Interviewer: The target is the HPr domain-containing protein from Anaeromassilibacillus sp. An172: MEVFKLYTRNIIIKNLDDAKSIVNIANKYKNLSIKISKDDYSIDAHSIMGVISMGVLNSEFSGAISLNVDGDVPEDFKKDIENYVVNESL

The starting nanobody, numbered sequentially along its chain, is: QVQLVESGGGLVQPGGSLRLSCVDSRSISDDTIPNWYRQAPGKERELVAALLPGDEAEYADSVKGRFTISRDNAKNTVYLQMRDLKPEDTAVYYCNLLDSSTLRPGPWGQGTQVTVSS

Modelled complex:
Amino acid sequence: MEVFKLYTRNIIIKNLDDAKSIVNIANKYKNLSIKISKDDYSIDAHSIMGVISMGVLNSEFSGAISLNVDGDVPEDFKKDIENYVVNESL
Amino acid sequence: QVQLVESGGGLVQPGGSLRLSCVDSRSISDDTIPNWYRQAPGKERELVAALLPGDEAEYADSVKGRFTISRDNAKNTVYLQMRDLKPEDTAVYYCNLLDSSTLRPGPWGQGTQVTVSS
């Protein structure tokens, strides 16, 4: 069993439009294992149900959440999520 | 005081049907995402259905094809129609109205118990 490379970024989802955009991005890369997590919750980013439940069950959806991808991540994926990443340069 | 009240639960045999209702004294708007959750003893609360803007209904895989979420904005009411009920559907059911512009949930109600047993 080889050690997996983990790609991790902190992201912010402010509203439903952001949630839909993240799910749409994730579904462009269906072969990637893309998870969103906060505290004890981790959900599949391919599911709008999962993203919605993260907000409701967390009761405070104002902070950054962790986006995690196992393995090598395409540069196109990195560009797609750039607008949601915390601590943008500039 | 604003109160969210679930109702319509009860004891039903496997294969049976129930319709749950959720009433909130605040107006339900297009900016609101009605959600239904359930919590079985010893388990975490889980999302079973959501009604996105434009009446786009989404369901958990475990209930898809058996449950239907809907709303009647004139009555400030959200419904969960449950069909072909199974023992594993036994739980306290909660609704919540998520604000689509902030993804902030409203206050939780007391829930309504659904028990599926022969």

Designer: All structures and binding changes here are computed predictions, not laboratory measurements.

Interviewer: The binder's Leu52, in CDR2, rests on target Leu16, while its Thr102, in CDR3, grazes target Lys14 and Asn15. L52M/T102S: keep or toss?

Designer: Either. Predicted binding is about the same, so the parent, our best design so far, stays. Met52 lies against target Ile48 and Ile52 instead, apparently trading one hydrophobic contact for another.

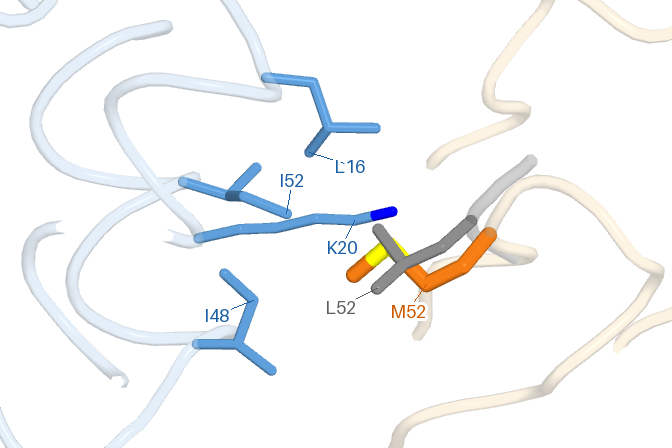
L52M near target Leu16, Lys20, Ile48 and Ile52, with the old side chain gray, the new one orange and target residues blue. Dashes in these pictures mark polar contacts in a single prediction; a bond that most other predictions lack is treated as absent in the text.

Interviewer: In CDR3, Leu98 contacts target Val56, and Leu103 meets target Asn15 and Leu16. If built, would L98D/L103F beat the parent?

Designer: Probably not; it is predicted to fall short and has no reliable placement. Burying a charge beside valine may be costly, but either swap could be responsible.

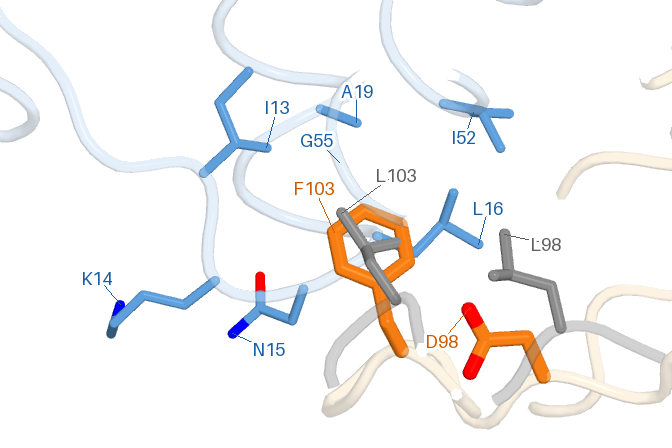
L98D/L103F with target Asn15, Leu16, Ala19 and Ile52.

Interviewer: The binder's Pro105 sits against target Val56 and Ser59. Is the P105R design a weaker or stronger partner?

Designer: Neither, by prediction, so proline stays. Arg105 keeps both contacts and adds a hydrogen bond to the target's Val56 backbone, perhaps offset by losing proline's rigidity.

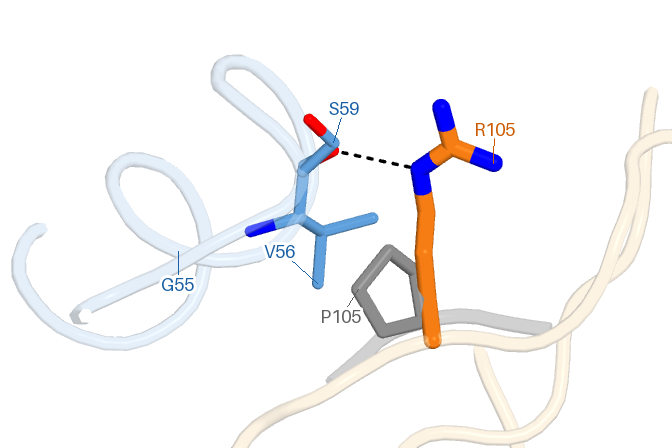
P105R beside target Gly55, Val56 and Ser59.

Interviewer: Would L98V, shortening the binder's leucine against target Val56, bind less well than the parent?

Designer: No, it is expected to bind better, and becomes the parent. Val98 still contacts target Val56. A compact, branched hydrophobic side chain may fit more easily, though the contacts alone don't explain the gain.

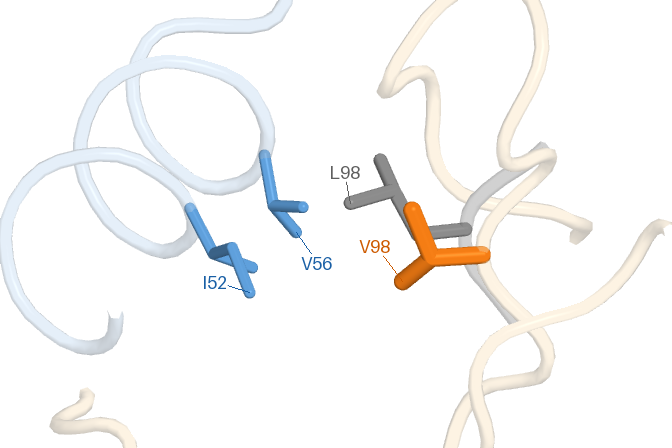
L98V beside target Ile52 and Val56.

Interviewer: Binder Leu52 now only brushes target Leu16, Ile48 and Ile52, and binder Thr102 skims target Lys14 and Asn15. Does L52K/T102D make a better or worse binder?

Designer: A far worse one in the prediction, with no dependable pose. Lysine may bring charge too near a hydrophobic patch, though the aspartate could also hurt.

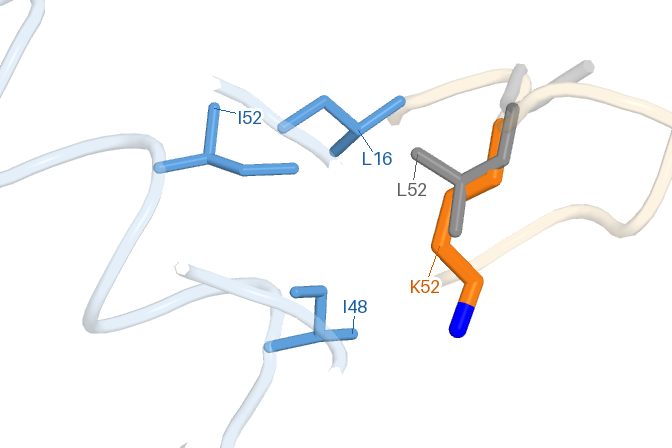
L52K laid onto the parent's pose, with target Leu16, Ile48 and Ile52.

Interviewer: The parent's Leu103 nestles against target Asn15, Leu16 and Phe61, and its Pro105 against target Val56. Does L103W/P105L make it less effective?

Designer: Yes, predicted binding falls sharply, and the new contacts are uncertain. Tryptophan may be too bulky, or losing proline may matter, although arginine is tolerated there.

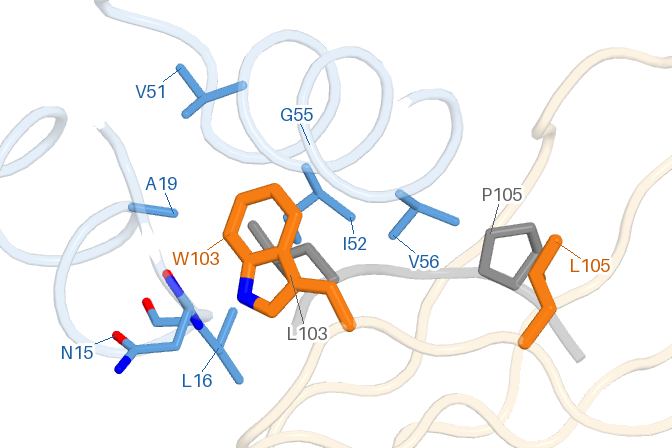
L103W/P105L with target Asn15, Leu16, Gly55 and Val56.

Interviewer: Take T102S alone, where the binder's threonine lightly touches target Lys14 and Asn15. Keep or toss?

Designer: Either; modelled binding is essentially unaffected, and threonine stays. Serine makes the same glancing contacts, suggesting that threonine's methyl group contributes little.

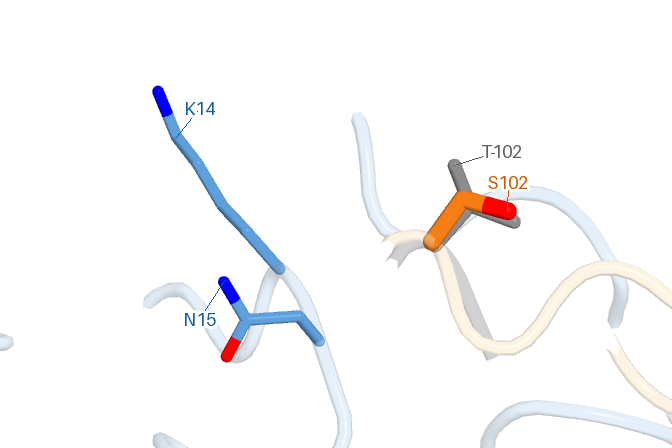
T102S beside target Lys14 and Asn15.

Interviewer: In CDR2, Pro53 leans on target Leu16, and Tyr59 grazes target Met49. Would P53A/Y59F outdo the parent?

Designer: Probably not; they are predicted to be even, so the parent stands. Ala53 loses target Leu16 and just reaches target Lys20, while Phe59 still grazes the methionine. Neither the proline ring nor the tyrosine hydroxyl seems essential.

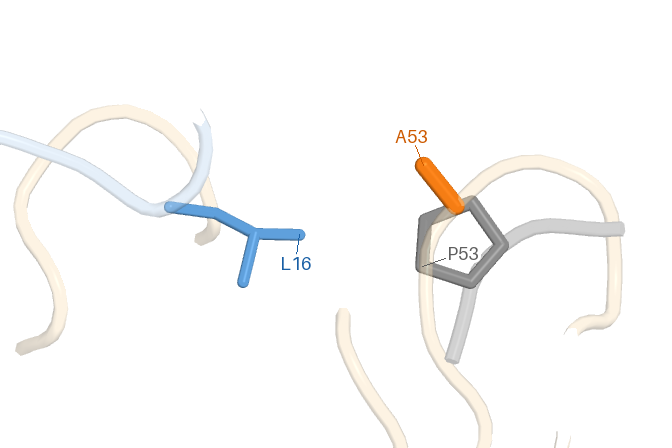
P53A beside target Leu16.

Interviewer: V98S/L103F replaces the valine on target Val56 and the leucine on target Asn15, Leu16 and Phe61. A weaker or stronger partner?

Designer: Weaker, the prediction suggests. Ser98 scarcely reaches target Val56. Phe103 keeps target Asn15 and Leu16 but exchanges Phe61 for Ala19 and Gly55. Target Leu16 also gains packing from binder Leu52 and loses it from binder Ser100. Lost hydrophobic contact at 98 or a loop displaced by the ring could explain the decline.

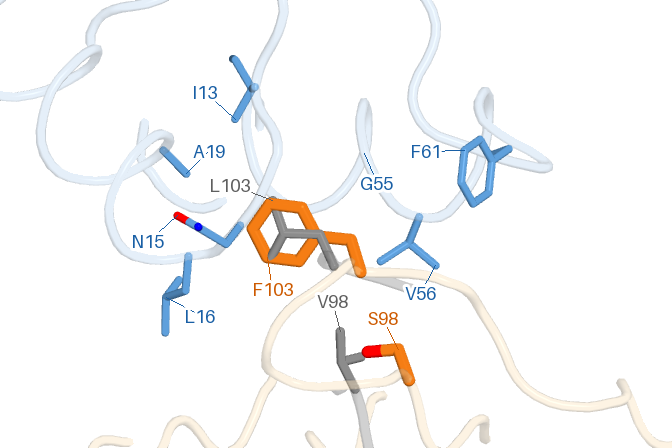
V98S/L103F with target Asn15, Leu16, Ala19, Gly55, Val56 and Phe61.

Interviewer: Binder Ser100 lies against target Leu16, their backbones hydrogen-bonded, and binder Thr102 brushes target Lys14 and Asn15. Would S100H/T102G bind less well?

Designer: Yes, far less well, by prediction. Yet those contacts persist, and His100 adds a hydrogen bond to target Asp17, so they don't explain the drop. Glycine might make the loop too flexible.

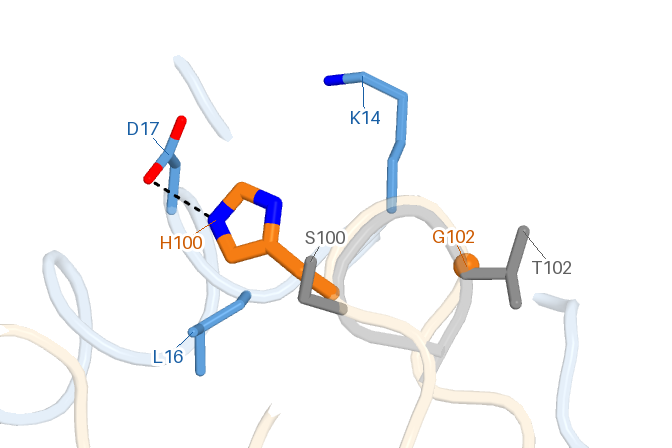
S100H/T102G with target Lys14, Leu16 and Asp17.

Interviewer: Asn35, in CDR1, hardly reaches target Ile52 and Val56, while binder Leu103 contacts target Asn15, Leu16 and Phe61. Is N35S/L103R a better or worse binder?

Designer: Much worse, as modelled, with no trustworthy pose. Arginine's charge probably suits leucine's largely hydrophobic niche poorly, but the serine's effect isn't separated out.

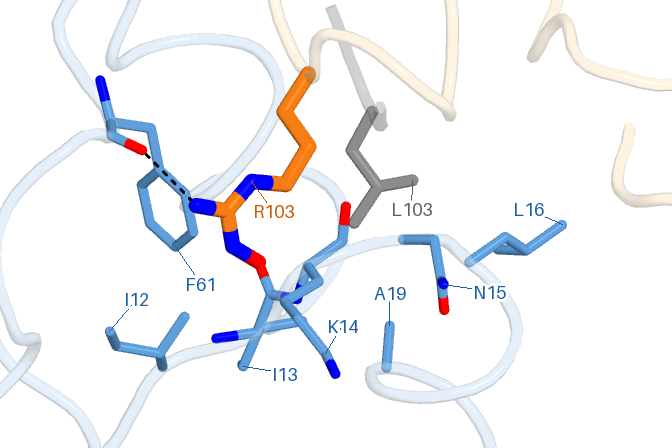
L103R with target Asn15, Leu16, Ala19 and Phe61.

Interviewer: V98D/S100Y changes the valine against target Val56 and the serine bonded to target Leu16's backbone. Does it make the binder less effective?

Designer: Yes, far less in the prediction, which finds no convincing arrangement. Both designs with Asp98 fare poorly, suggesting that charge is unwelcome there, though tyrosine might also crowd the backbone pairing.

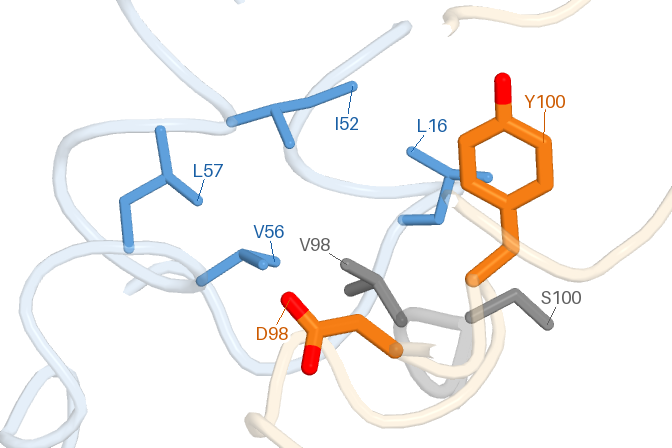
V98D/S100Y with target Leu16, Ile52, Val56 and Leu57.

Interviewer: Asp31, in CDR1, has no consistent target contact, and Ser101, in CDR3, skims target Lys14 and Asn15. D31N/S101R: keep or toss?

Designer: Keep; predicted binding improves, and this becomes the parent. Asn31 still makes no lasting contact and Arg101 only skims the same pair, so contacts offer no explanation. The more positive overall charge might help.

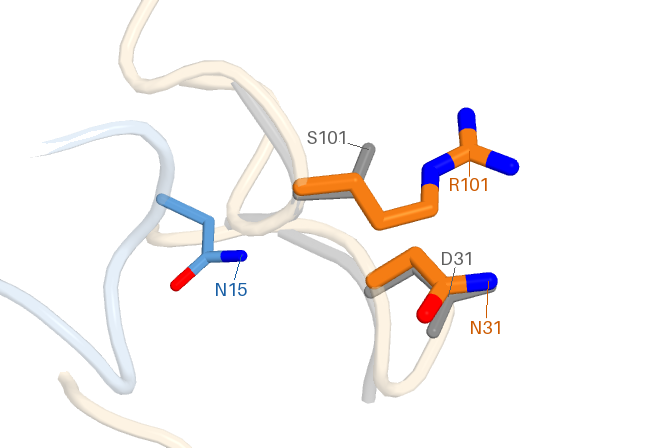
D31N/S101R with target Asn15.

Interviewer: Ile33, in CDR1, rests on target Leu16, and Glu58, in CDR2, on target Ile48 and Met49. If built, would I33F/E58W beat the parent?

Designer: Probably not; it is predicted to fall far short, without a credible pose. One or both larger rings may crowd the interface.

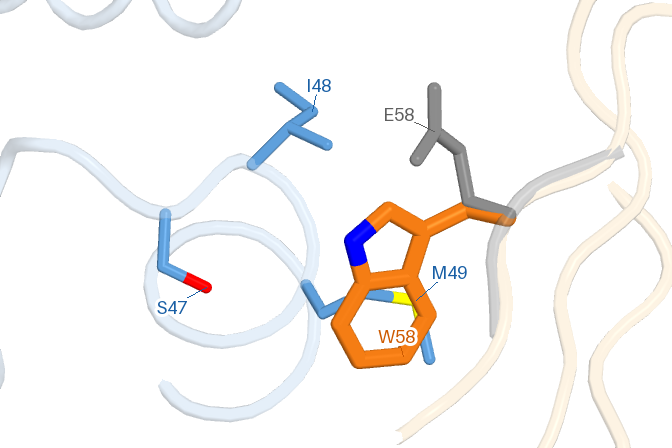
E58W laid onto the parent's pose, with target Ser47, Ile48 and Met49.

Interviewer: I33F/E58N replaces that same isoleucine on target Leu16 and glutamate on target Ile48 and Met49. Weaker or stronger?

Designer: Stronger, by prediction, and it becomes the parent. Phe33 spans target Leu16 and Ile52, while Asn58 keeps the glutamate's contacts. Binder Leu52 also picks up packing against target Leu16, and binder Leu103 against target Phe61. The previous design differs only at 58, so tryptophan looks like its problem. Here, broader packing, removal of a charge or both may help.

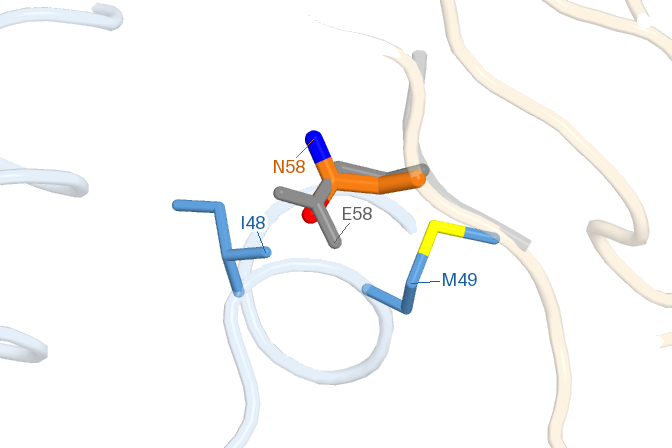
E58N beside target Ile48 and Met49.

Interviewer: With binder Phe33 on target Leu16 and Ile52, and binder Asn58 on target Ile48 and Met49, would F33D/N58I bind less well?

Designer: Yes, it is expected to, so the parent stays. Ile58 keeps its neighbours, but Asp33 merely grazes target Leu16. In the framework, Tyr37 loses target Val56 and Leu57, and Leu47 loses target Ser53. Binder Leu103 gains target Gly55 and Val56, plus a backbone hydrogen bond to target Ser59. Replacing a hydrophobic ring with a charge may shift the whole binder.

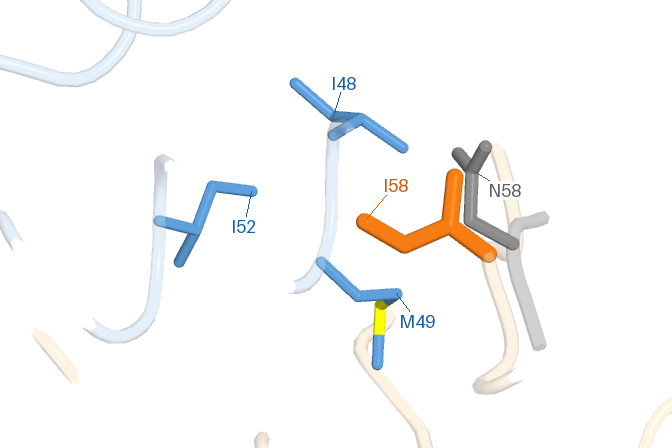
N58I beside target Ile48, Met49 and Ile52.

Interviewer: Which design is best overall?

Designer: The one carrying D31N/I33F/E58N/L98V/S101R. It is predicted to bind far better than the start, with moderate confidence in its interface: QVQLVESGGGLVQPGGSLRLSCVDSRSISDNTFPNWYRQAPGKERELVAALLPGDEANYADSVKGRFTISRDNAKNTVYLQMRDLKPEDTAVYYCNLVDSRTLRPGPWGQGTQVTVSS

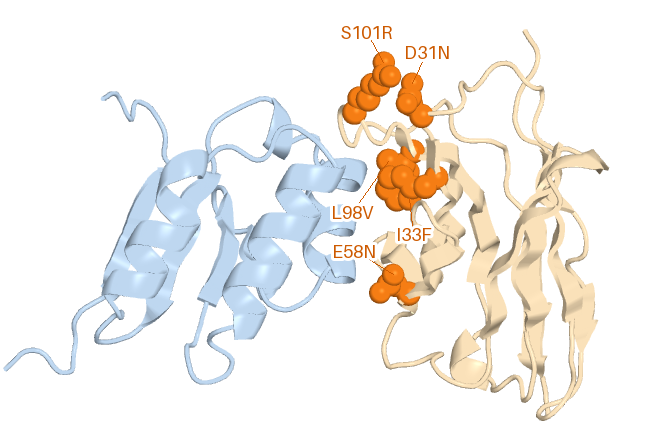
The final complex, with the target pale blue, the binder pale orange and side chains that differ from the start as orange spheres.

Interviewer: What does this target want from a binder?

Designer: The predictions favor well-fitted hydrophobic cover over its helices. Binder Phe33, Leu52, Pro53 and Leu103 surround target Leu16, whose backbone pairs with binder Ser100. Binder Val98 and Pro105 meet target Val56, while framework Tyr37 and Trp108 cover both it and target Leu57, which framework Arg45 also contacts. Framework Leu47 lies on target Met49, Ile52 and Ser53, and binder Glu56 forms a salt bridge with target Lys20.

The clearest preference in the binder is compact valine at 98. Paired swaps also favor an aromatic ring at 33 with a modest, neutral side chain at 58, and Asn31 with Arg101. They suggest keeping 100 small and 103 a leucine, and avoiding charge at 33, 52, 98 or 103 and tryptophan at 58 or 103. Of those cautions, only tryptophan at 58 rests on a comparison differing at a single position.